# Minibinder design against RAD9A

The target was cell cycle checkpoint control protein RAD9A from Percomorphaceae.

Target sequence: LSCLCVCGWVCLYRPVLAKAIHSLSRIGDDLYVEPQEDGLALRSVNSSRSAYACFLFAPLFFSRYSTTSGDNFRCKMAIKSVQSVFRSLTTLEKTVEKCHIDLDEQKNRLTFTLHCKHGISHSLYSQIIQGVFHR

Starting binder sequence: EDKRRKQKIWVIKVPKDKKGLVLFDMYLDKDDSEDLKEILKEMIKLLKELKEEIEKIFRKFLKE

A model of the two together, with the target as the first chain:
């Protein structure tokens, strides 16, 4: 397990990520999540592979950004599942102080851990359909 | 001719060099139907909305 990134000020960052995800959902049904040294890449491709789009979120976008040393992990998940997580974040965002986003390779999911006021925590996740490591 | 293969990349950049907070790249192969034209129109609108949200973040940082 490794912490991929941490978002502070969820109410400012969630709208950007949510709109990027929504934009990608107009291209295809799958979201490719590709942590890179220069940032977090989110991609989608249409079924005929005649169109694709990519958003790259530089490390400065996050309060903390780190990738697993020595490995490049890429994964695919249903974009609707990710959108569902972001809808839940909208409901909770006023109480959330920070959000940890982690790749859980053992459980094959992208986990969003919300640290809320008064020590309360919530976990949300999106199931990974396919994971690929590149060297 | 080359326009039909590529969409422009636009970003909100930190003043130093070409690095930005969020970079967008899109490829669109031509000859596709009116459906792709409608998707492109919607994408342009969504990118404008995204730019506005990113600008809110910059405004917050500049005040601090």
């Amino acid at each position: 397990l490794s912490c991929l990134c941490v978002c502070g000020w969820v109410c400012l960052y969630r709208p950007v990520l949510a709109k990027a995800i929504h934009s990608l959902s107009r291209i295809g049904d799958d979201l490719y999540v590709e942590p890179q040294e220069d940032g977090l890449a989110l991609r989608s491709v249409n079924s005929s592979r005649s169109a694709y789009a990519c958003f790259l979120f530089a490390p400065l976008f996050f309060s903390r950004y780190s990738t697993t040393s020595g490995d490049n992990f890429r994964c695919k998940m249903a974009i609707k599942s990710v959108q569902s997580v972001f809808r839940s974040l909208t409901t909770l965002e006023k109480t959330v102080e920070k959000c940890h986003i982690d790749l859980d390779e053992q459980k094959n999911r992208l986990t969003f851990t919300l640290h809320c006021k008064h020590g309360i925590s919530h976990s949300l996740y999106s199931q990974i359909i396919q994971g690929v490591f590149h060297r | 001719e080359d326009k039909r293969r590529k969409q422009k990349i636009w970003v909100i950049k930190v003043p130093k060099d070409k690095k930005g907070l969020v970079l967008f790249d899109m490829y669109l192969d031509k000859d596709d139907s009116e459906d792709l034209k409608e998707i492109l129109k919607e994408m342009i609108k969504l990118l404008k909305e995204l730019k506005e949200e990113i600008e809110k973040i910059f405004r917050k940082f500049l005040k601090e």

All structures and binding outcomes described here were computed, and none was measured.

## Step 1: p.Leu28Asn/p.Phe61Val

Binder Leu28 lay in the second strand and Phe61 in the helix of a design with no reliably modelled position on the target. Predicted affinity was essentially unchanged. The variant could not be placed reliably either, and the starting design remained the current lead.

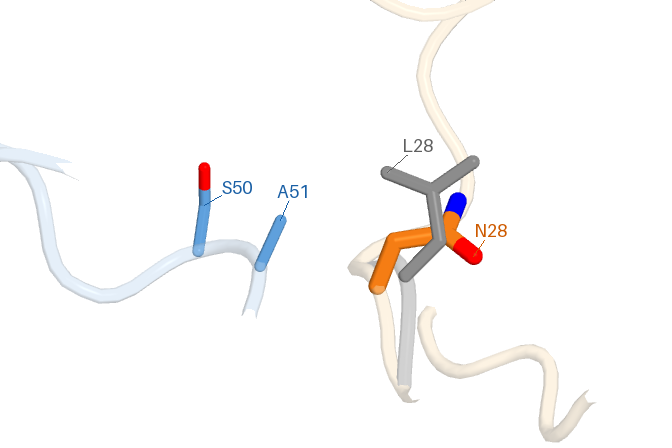
Binder p.Leu28Asn is shown with the old side chain in gray, the new one in orange, and target Ser50 and Ala51 in blue. These views use one predicted model apiece and draw its polar contacts as dashes; a bond that most other predictions lack is treated as absent in the text.

## Step 2: p.Val14Lys/p.Leu23Lys/p.Leu50Val/p.Ile54Met

Each binder strand received a lysine and two hydrophobic helix residues changed shape, all at positions without assignable contacts. The modelled interaction got stronger, and this became the current lead.

Binder Lys23 formed a backbone hydrogen bond with target Leu56, while Lys14 found no consistent partner. From the helix, Val50 rested on target Lys19 and Phe55, and Met54 on target Val16. A better helix fit may have helped, but no mutation could be credited individually.

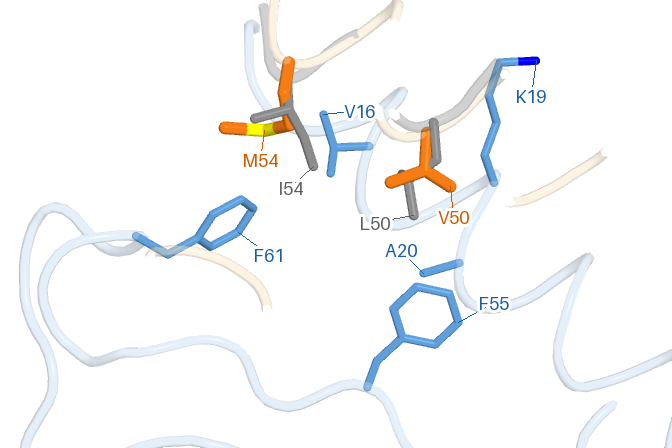
Binder p.Leu50Val/p.Ile54Met is shown with target Val16, Lys19, Ala20, Phe55 and Phe61.

## Step 3: p.Leu36Asn

Leu36, in the binder helix, lay against target Ser50. Asparagine left predicted binding about level and was not kept. It hydrogen-bonded to that serine, including its backbone, apparently an even trade for the hydrophobic packing.

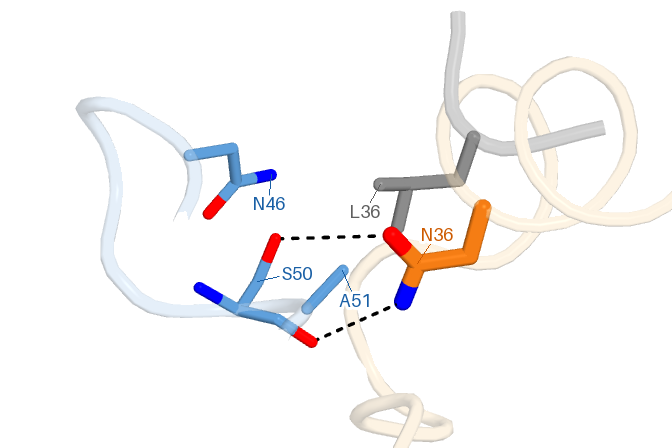
Binder p.Leu36Asn appears beside target Asn46, Ser50 and Ala51.

## Step 4: p.Asp25Glu/p.Met26Ala/p.Ile57Val

In the binder's second strand, Asp25 paired with the backbone of target Cys54 and Met26 touched target Ala53. Helix residue Ile57 met target Leu12 and Tyr13. The combination was predicted to weaken binding and was dropped. All those partners persisted, so the smaller Ala26 and Val57 may have packed less fully, or Glu25 may have been unfavorable.

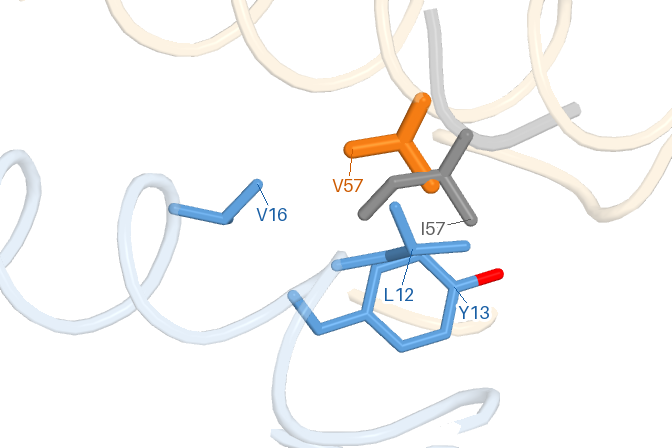
Binder p.Ile57Val is drawn with target Leu12, Tyr13 and Val16.

## Step 5: p.Gly20Leu

Gly20, early in the binder's second strand, only grazed target Ala58. Predicted affinity was higher with leucine, which entered the current lead. Leu20 packed against that alanine, while binder Lys14 gained contact with target Leu60 and binder Phe24 with target Cys54. Replacing flexible glycine probably steadied the strand while burying more nonpolar surface.

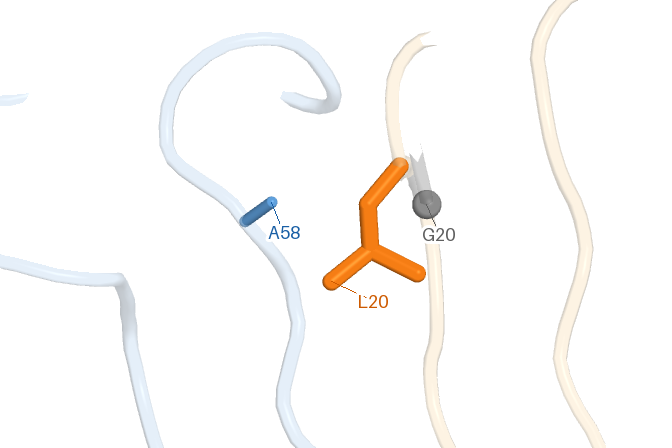
Binder p.Gly20Leu is shown next to target Ala58.

## Step 6: p.Lys14Phe

Lys14, in the binder's first strand, leaned on target Leu60. Phenylalanine was predicted to diminish binding, so lysine stayed. The ring hardly reached that leucine, and binder Leu36 lost its packing against target Ser50. Lysine's flexible chain may have reached the target more easily than a rigid ring.

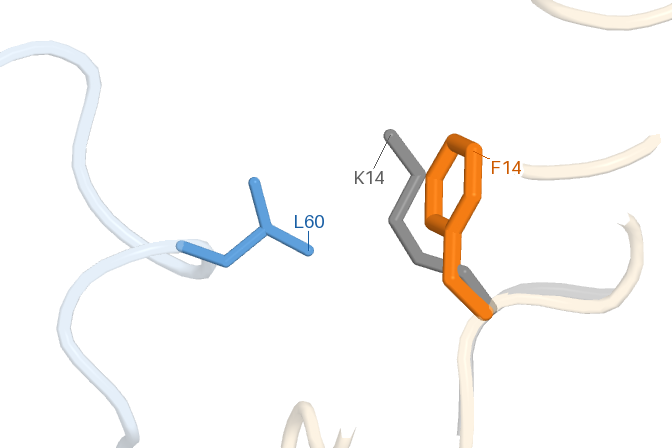
Binder p.Lys14Phe appears with target Leu60.

## Step 7: p.Leu21Trp/p.Val22Leu

In the binder's second strand, Leu21 paired with the backbone of target Ala58 and touched target Leu60, while Val22 met target Phe57 and Phe61. The pair was predicted to boost binding and was carried forward.

Trp21 kept the backbone bond and spread over target Leu56, Phe57 and Ala58, and Leu22 additionally reached target Phe55. Target Leu60 now met binder Lys18 and Leu20 in place of binder Lys14 and Lys19, and Leu20 exchanged target Ala58 for Tyr13. The larger side chains plausibly covered this hydrophobic patch better, though their effects were not separated.

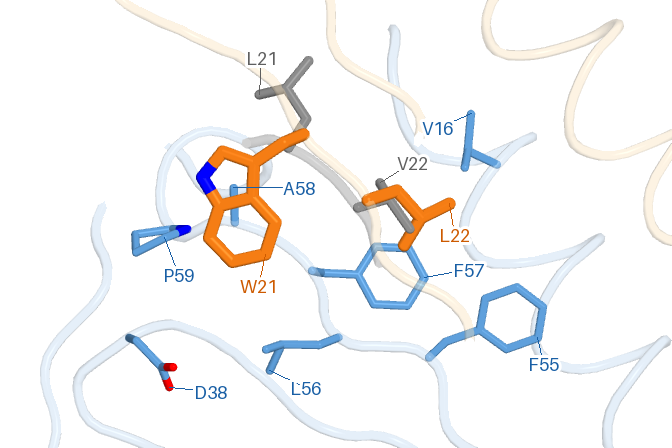
Binder p.Leu21Trp/p.Val22Leu is shown with target residues including Phe55, Leu56, Phe57 and Ala58.

## Step 8: p.Tyr27Val/p.Ile39Leu/p.Ile57Val

Binder strand residue Tyr27 packed against target Tyr52 and bonded to its backbone. In the helix, Ile39 skimmed target Ile27, Asn46 and Ala51, and Ile57 contacted target Leu12 and Tyr13. Together the mutations were predicted to strengthen binding, and all joined the current lead.

Val27 preserved both interactions, Leu39 settled against target Ile27, and Val57 retained only target Tyr13. Binder Leu20 and Phe61 stopped packing against that tyrosine, and binder Lys18 left target Leu60. Valine's preference for strands and leucine's closer fit may have outweighed these losses.

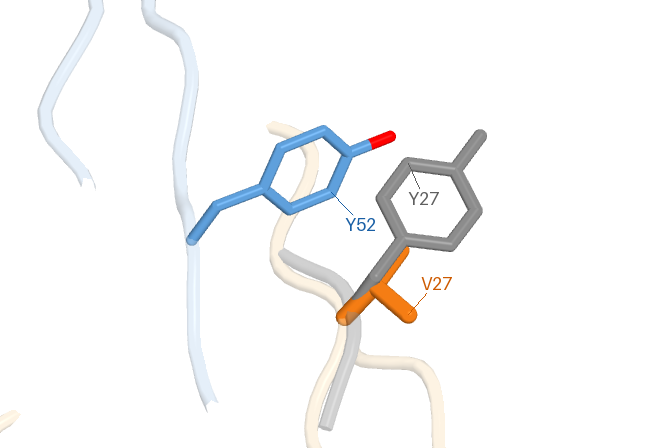
Binder p.Tyr27Val is drawn beside target Tyr52.

## Step 9: p.Lys19Pro

Lys19, in the binder's second strand, lightly brushed target Ala58 and Leu60. The modelled interaction got much weaker, and proline was rejected. Binder Pro19 and Trp21 packed against target Leu60, and Phe24 against target Cys54, but binder Leu20 lost target Leu60 and Phe61, and Trp21 lost target Leu56. Proline's constrained backbone probably distorted this end of the strand.

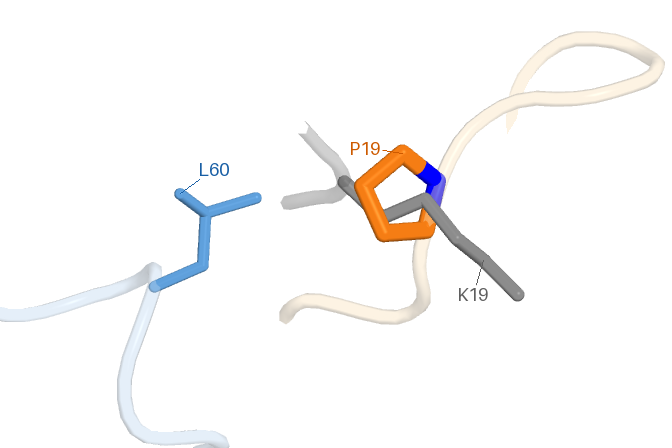
Binder p.Lys19Pro is shown with target Leu60.

## Step 10: p.Pro15Tyr/p.Phe61Leu

Binder Pro15, in the first strand, had no lasting target contact, and binder Phe61 only grazed target Tyr13 and Leu60. Predicted affinity was lower, so the current lead stood.

Tyr15 found no partner, and Leu61 skimmed target Leu12 and Tyr13. Binder Met26 lost target Ala53, although Leu20 gained target Tyr13 and Phe24 gained target Cys54. Removing proline or the aromatic ring may have shifted the binder's fold.

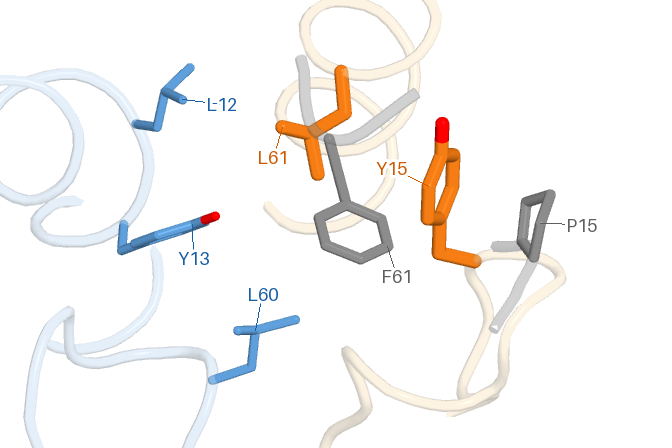
Binder p.Pro15Tyr/p.Phe61Leu appears with target Leu12, Tyr13 and Leu60.

## Step 11: p.Gln7Val/p.Ile9Phe/p.Leu28Ile

Gln7 and Ile9, in the binder's first strand, lacked stable target contacts, whereas Leu28 lay against target Ala51. The set was predicted to diminish binding and was discarded. Ile28 kept the same partner and binder Val57 gained target Leu12, so the contacts did not explain the decline.

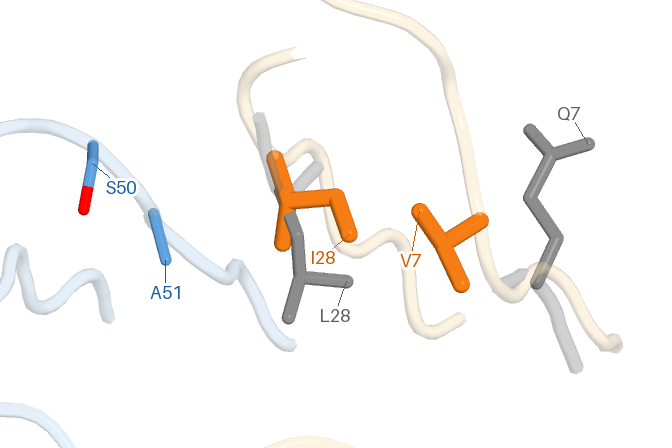
Binder p.Gln7Val/p.Leu28Ile is drawn with target Ser50 and Ala51.

## Step 12: p.Phe24Gly

Phe24, midway along the binder's second strand, covered target Ala53 and Phe55. Predicted affinity was far lower with glycine, and phenylalanine was retained.

Gly24 merely brushed target Cys54. Binder Leu20 slipped from target Leu60 and Phe61 to Ala58, and Trp21 lost target Leu56. New contacts from binder Leu39 to target Arg26 and Val57 to target Leu12 did not compensate. Glycine likely left a cavity and loosened the strand.

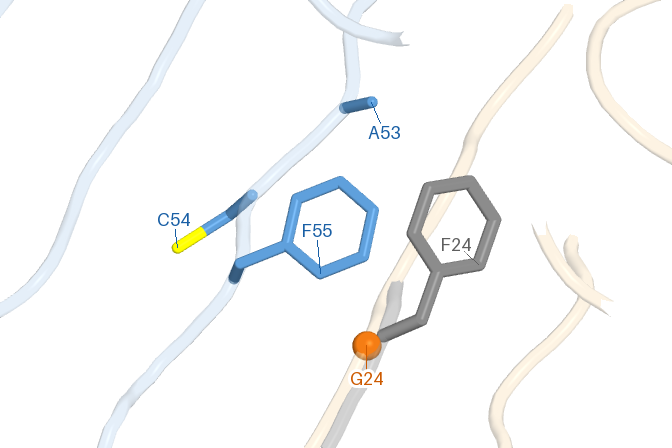
Binder p.Phe24Gly is shown against target Ala53, Cys54 and Phe55.

## Step 13: p.Phe24Gly/p.Phe61Leu

This step replaced both binder Phe24, which sat on target Ala53 and Phe55, and binder Phe61, which skimmed target Tyr13 and Leu60. The modelled interaction got much weaker, and neither mutation was kept.

Gly24 scarcely reached target Cys54 and Phe55, while Leu61 packed against target Leu12. Binder Leu20 slipped as before, and Trp21 moved from target Leu56 to Leu60 and Phe61. The helix mutation evidently could not offset the missing ring at position 24.

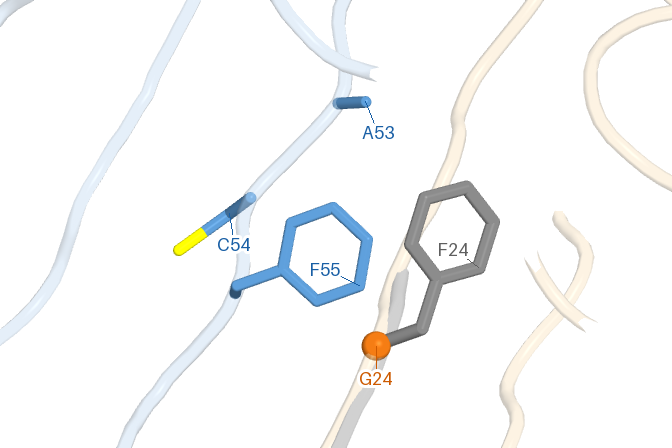
The p.Phe24Gly mutation of this pair appears with target Ala53, Cys54 and Phe55.

## Step 14: p.Ile9Phe/p.Asp35Glu/p.Glu52Asp

Neither binder Ile9 nor helix residues Asp35 and Glu52 consistently touched the target. Predicted affinity hardly moved, leaving the current lead in place. Only Glu35 approached the target, grazing its Asn46 and Ser48. Swaps that preserved charge outside the main interface probably had little to alter.

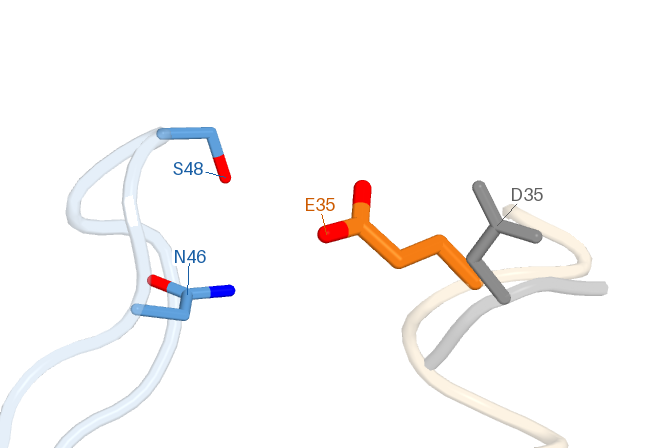
Binder p.Asp35Glu is drawn near target Asn46 and Ser48.

## Step 15: p.Ile9Phe/p.Trp10Leu

Ile9 and Trp10, neighbors in the binder's first strand, had no regular target partners. The pair was predicted to weaken binding sharply and was rejected. Neither replacement engaged the target, and a new contact between binder Val57 and target Leu12 offered no explanation. Since Phe9 had been tolerated in step 14, suspicion fell on losing Trp10, which may have supported the binder's fold.

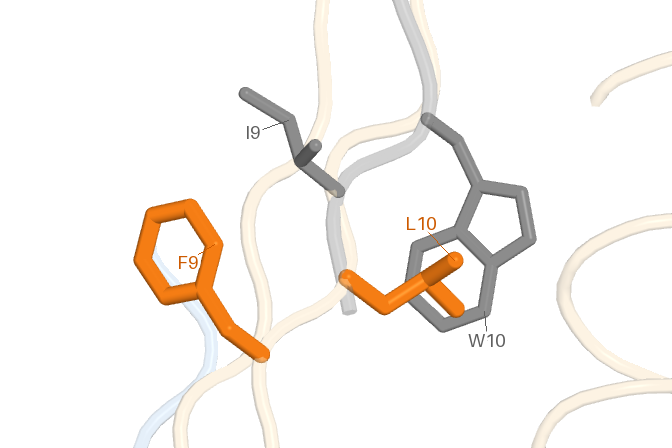
Binder p.Ile9Phe/p.Trp10Leu is shown with the old binder overlaid on the new pose and no target residue near enough to draw.

## Step 16: p.Ile9Phe/p.Asp25Glu

Binder Ile9 sat outside the interface, while Asp25 paired with the backbone of target Cys54. Predicted affinity was lower, and the variant was set aside. Glu25 kept the bond, Phe9 remained unengaged, and binder Val57 gained target Leu12. The contacts gave no reason, although Glu25 had also featured in the decline at step 4.

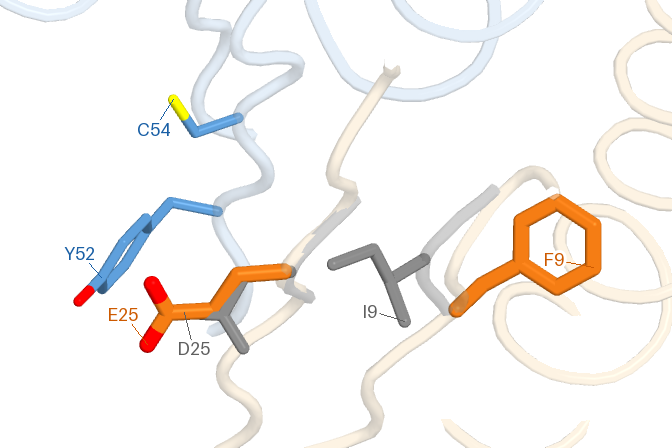
Binder p.Ile9Phe/p.Asp25Glu appears with target Tyr52 and Cys54.

## Step 17: p.Lys23Ile

Lys23, in the binder's second strand, lay along target Leu56 and bonded to its backbone. Isoleucine was predicted to diminish binding greatly, so lysine stayed. Both interactions survived and binder Val57 gained target Leu12, leaving the loss unexplained by contacts. Lysine's charge or reach may have mattered, consistent with its replacement of leucine in step 2.

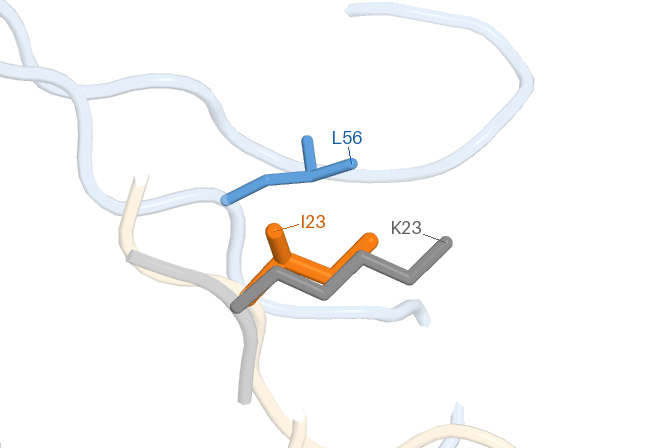
Binder p.Lys23Ile is shown beside target Leu56.

## The final design

The best design came from step 8 and carried p.Val14Lys/p.Gly20Leu/p.Leu21Trp/p.Val22Leu/p.Leu23Lys/p.Tyr27Val/p.Ile39Leu/p.Leu50Val/p.Ile54Met/p.Ile57Val. Its predicted affinity was far higher than the starting design's, and its interface was modelled with confidence.

Final binder sequence: EDKRRKQKIWVIKKPKDKKLWLKFDMVLDKDDSEDLKELLKEMIKLLKEVKEEMEKVFRKFLKE

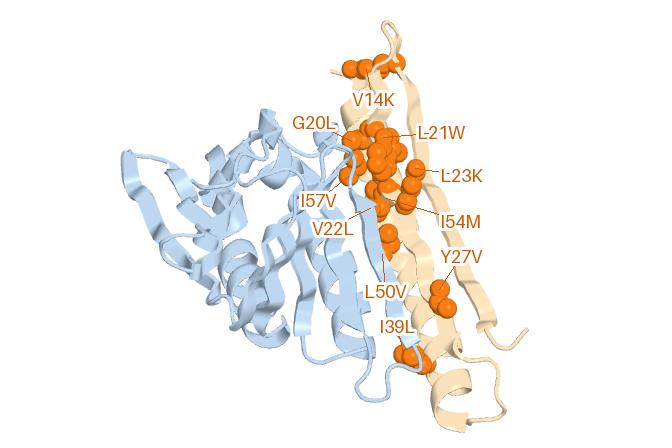
The final complex shows the target in pale blue and the binder in pale orange, with side chains that differ from the start as orange spheres.

## What this target wants from a binder

The predictions favored a binder strand running antiparallel to the target's, with positions 21, 23, 25, 27 and 29 making backbone hydrogen bonds to target Ala58, Leu56, Cys54, Tyr52 and Ser50. Single mutations supported binder Leu20, Lys23 and the Phe24 ring over target Ala53 and Phe55. Support for hydrophobic Trp21, Leu22 and Val27, and for the short acidic Asp25, came only from combined mutations.

They also favored a helix laying aliphatic side chains at binder positions 39, 43, 46, 47, 50, 54 and 57 across a surface including target Ile27, Ser23, Phe55, Val16 and Tyr13. Alongside, binder Glu42 and Glu49, neither of which was varied, formed salt bridges with target Arg26 and Lys19.

In the binder, the predictions argued most strongly against Pro19, Ile23, Gly24 and probably the loss of Trp10, even though that tryptophan lay outside the interface. They also disfavored Phe14 and, less certainly, Glu25.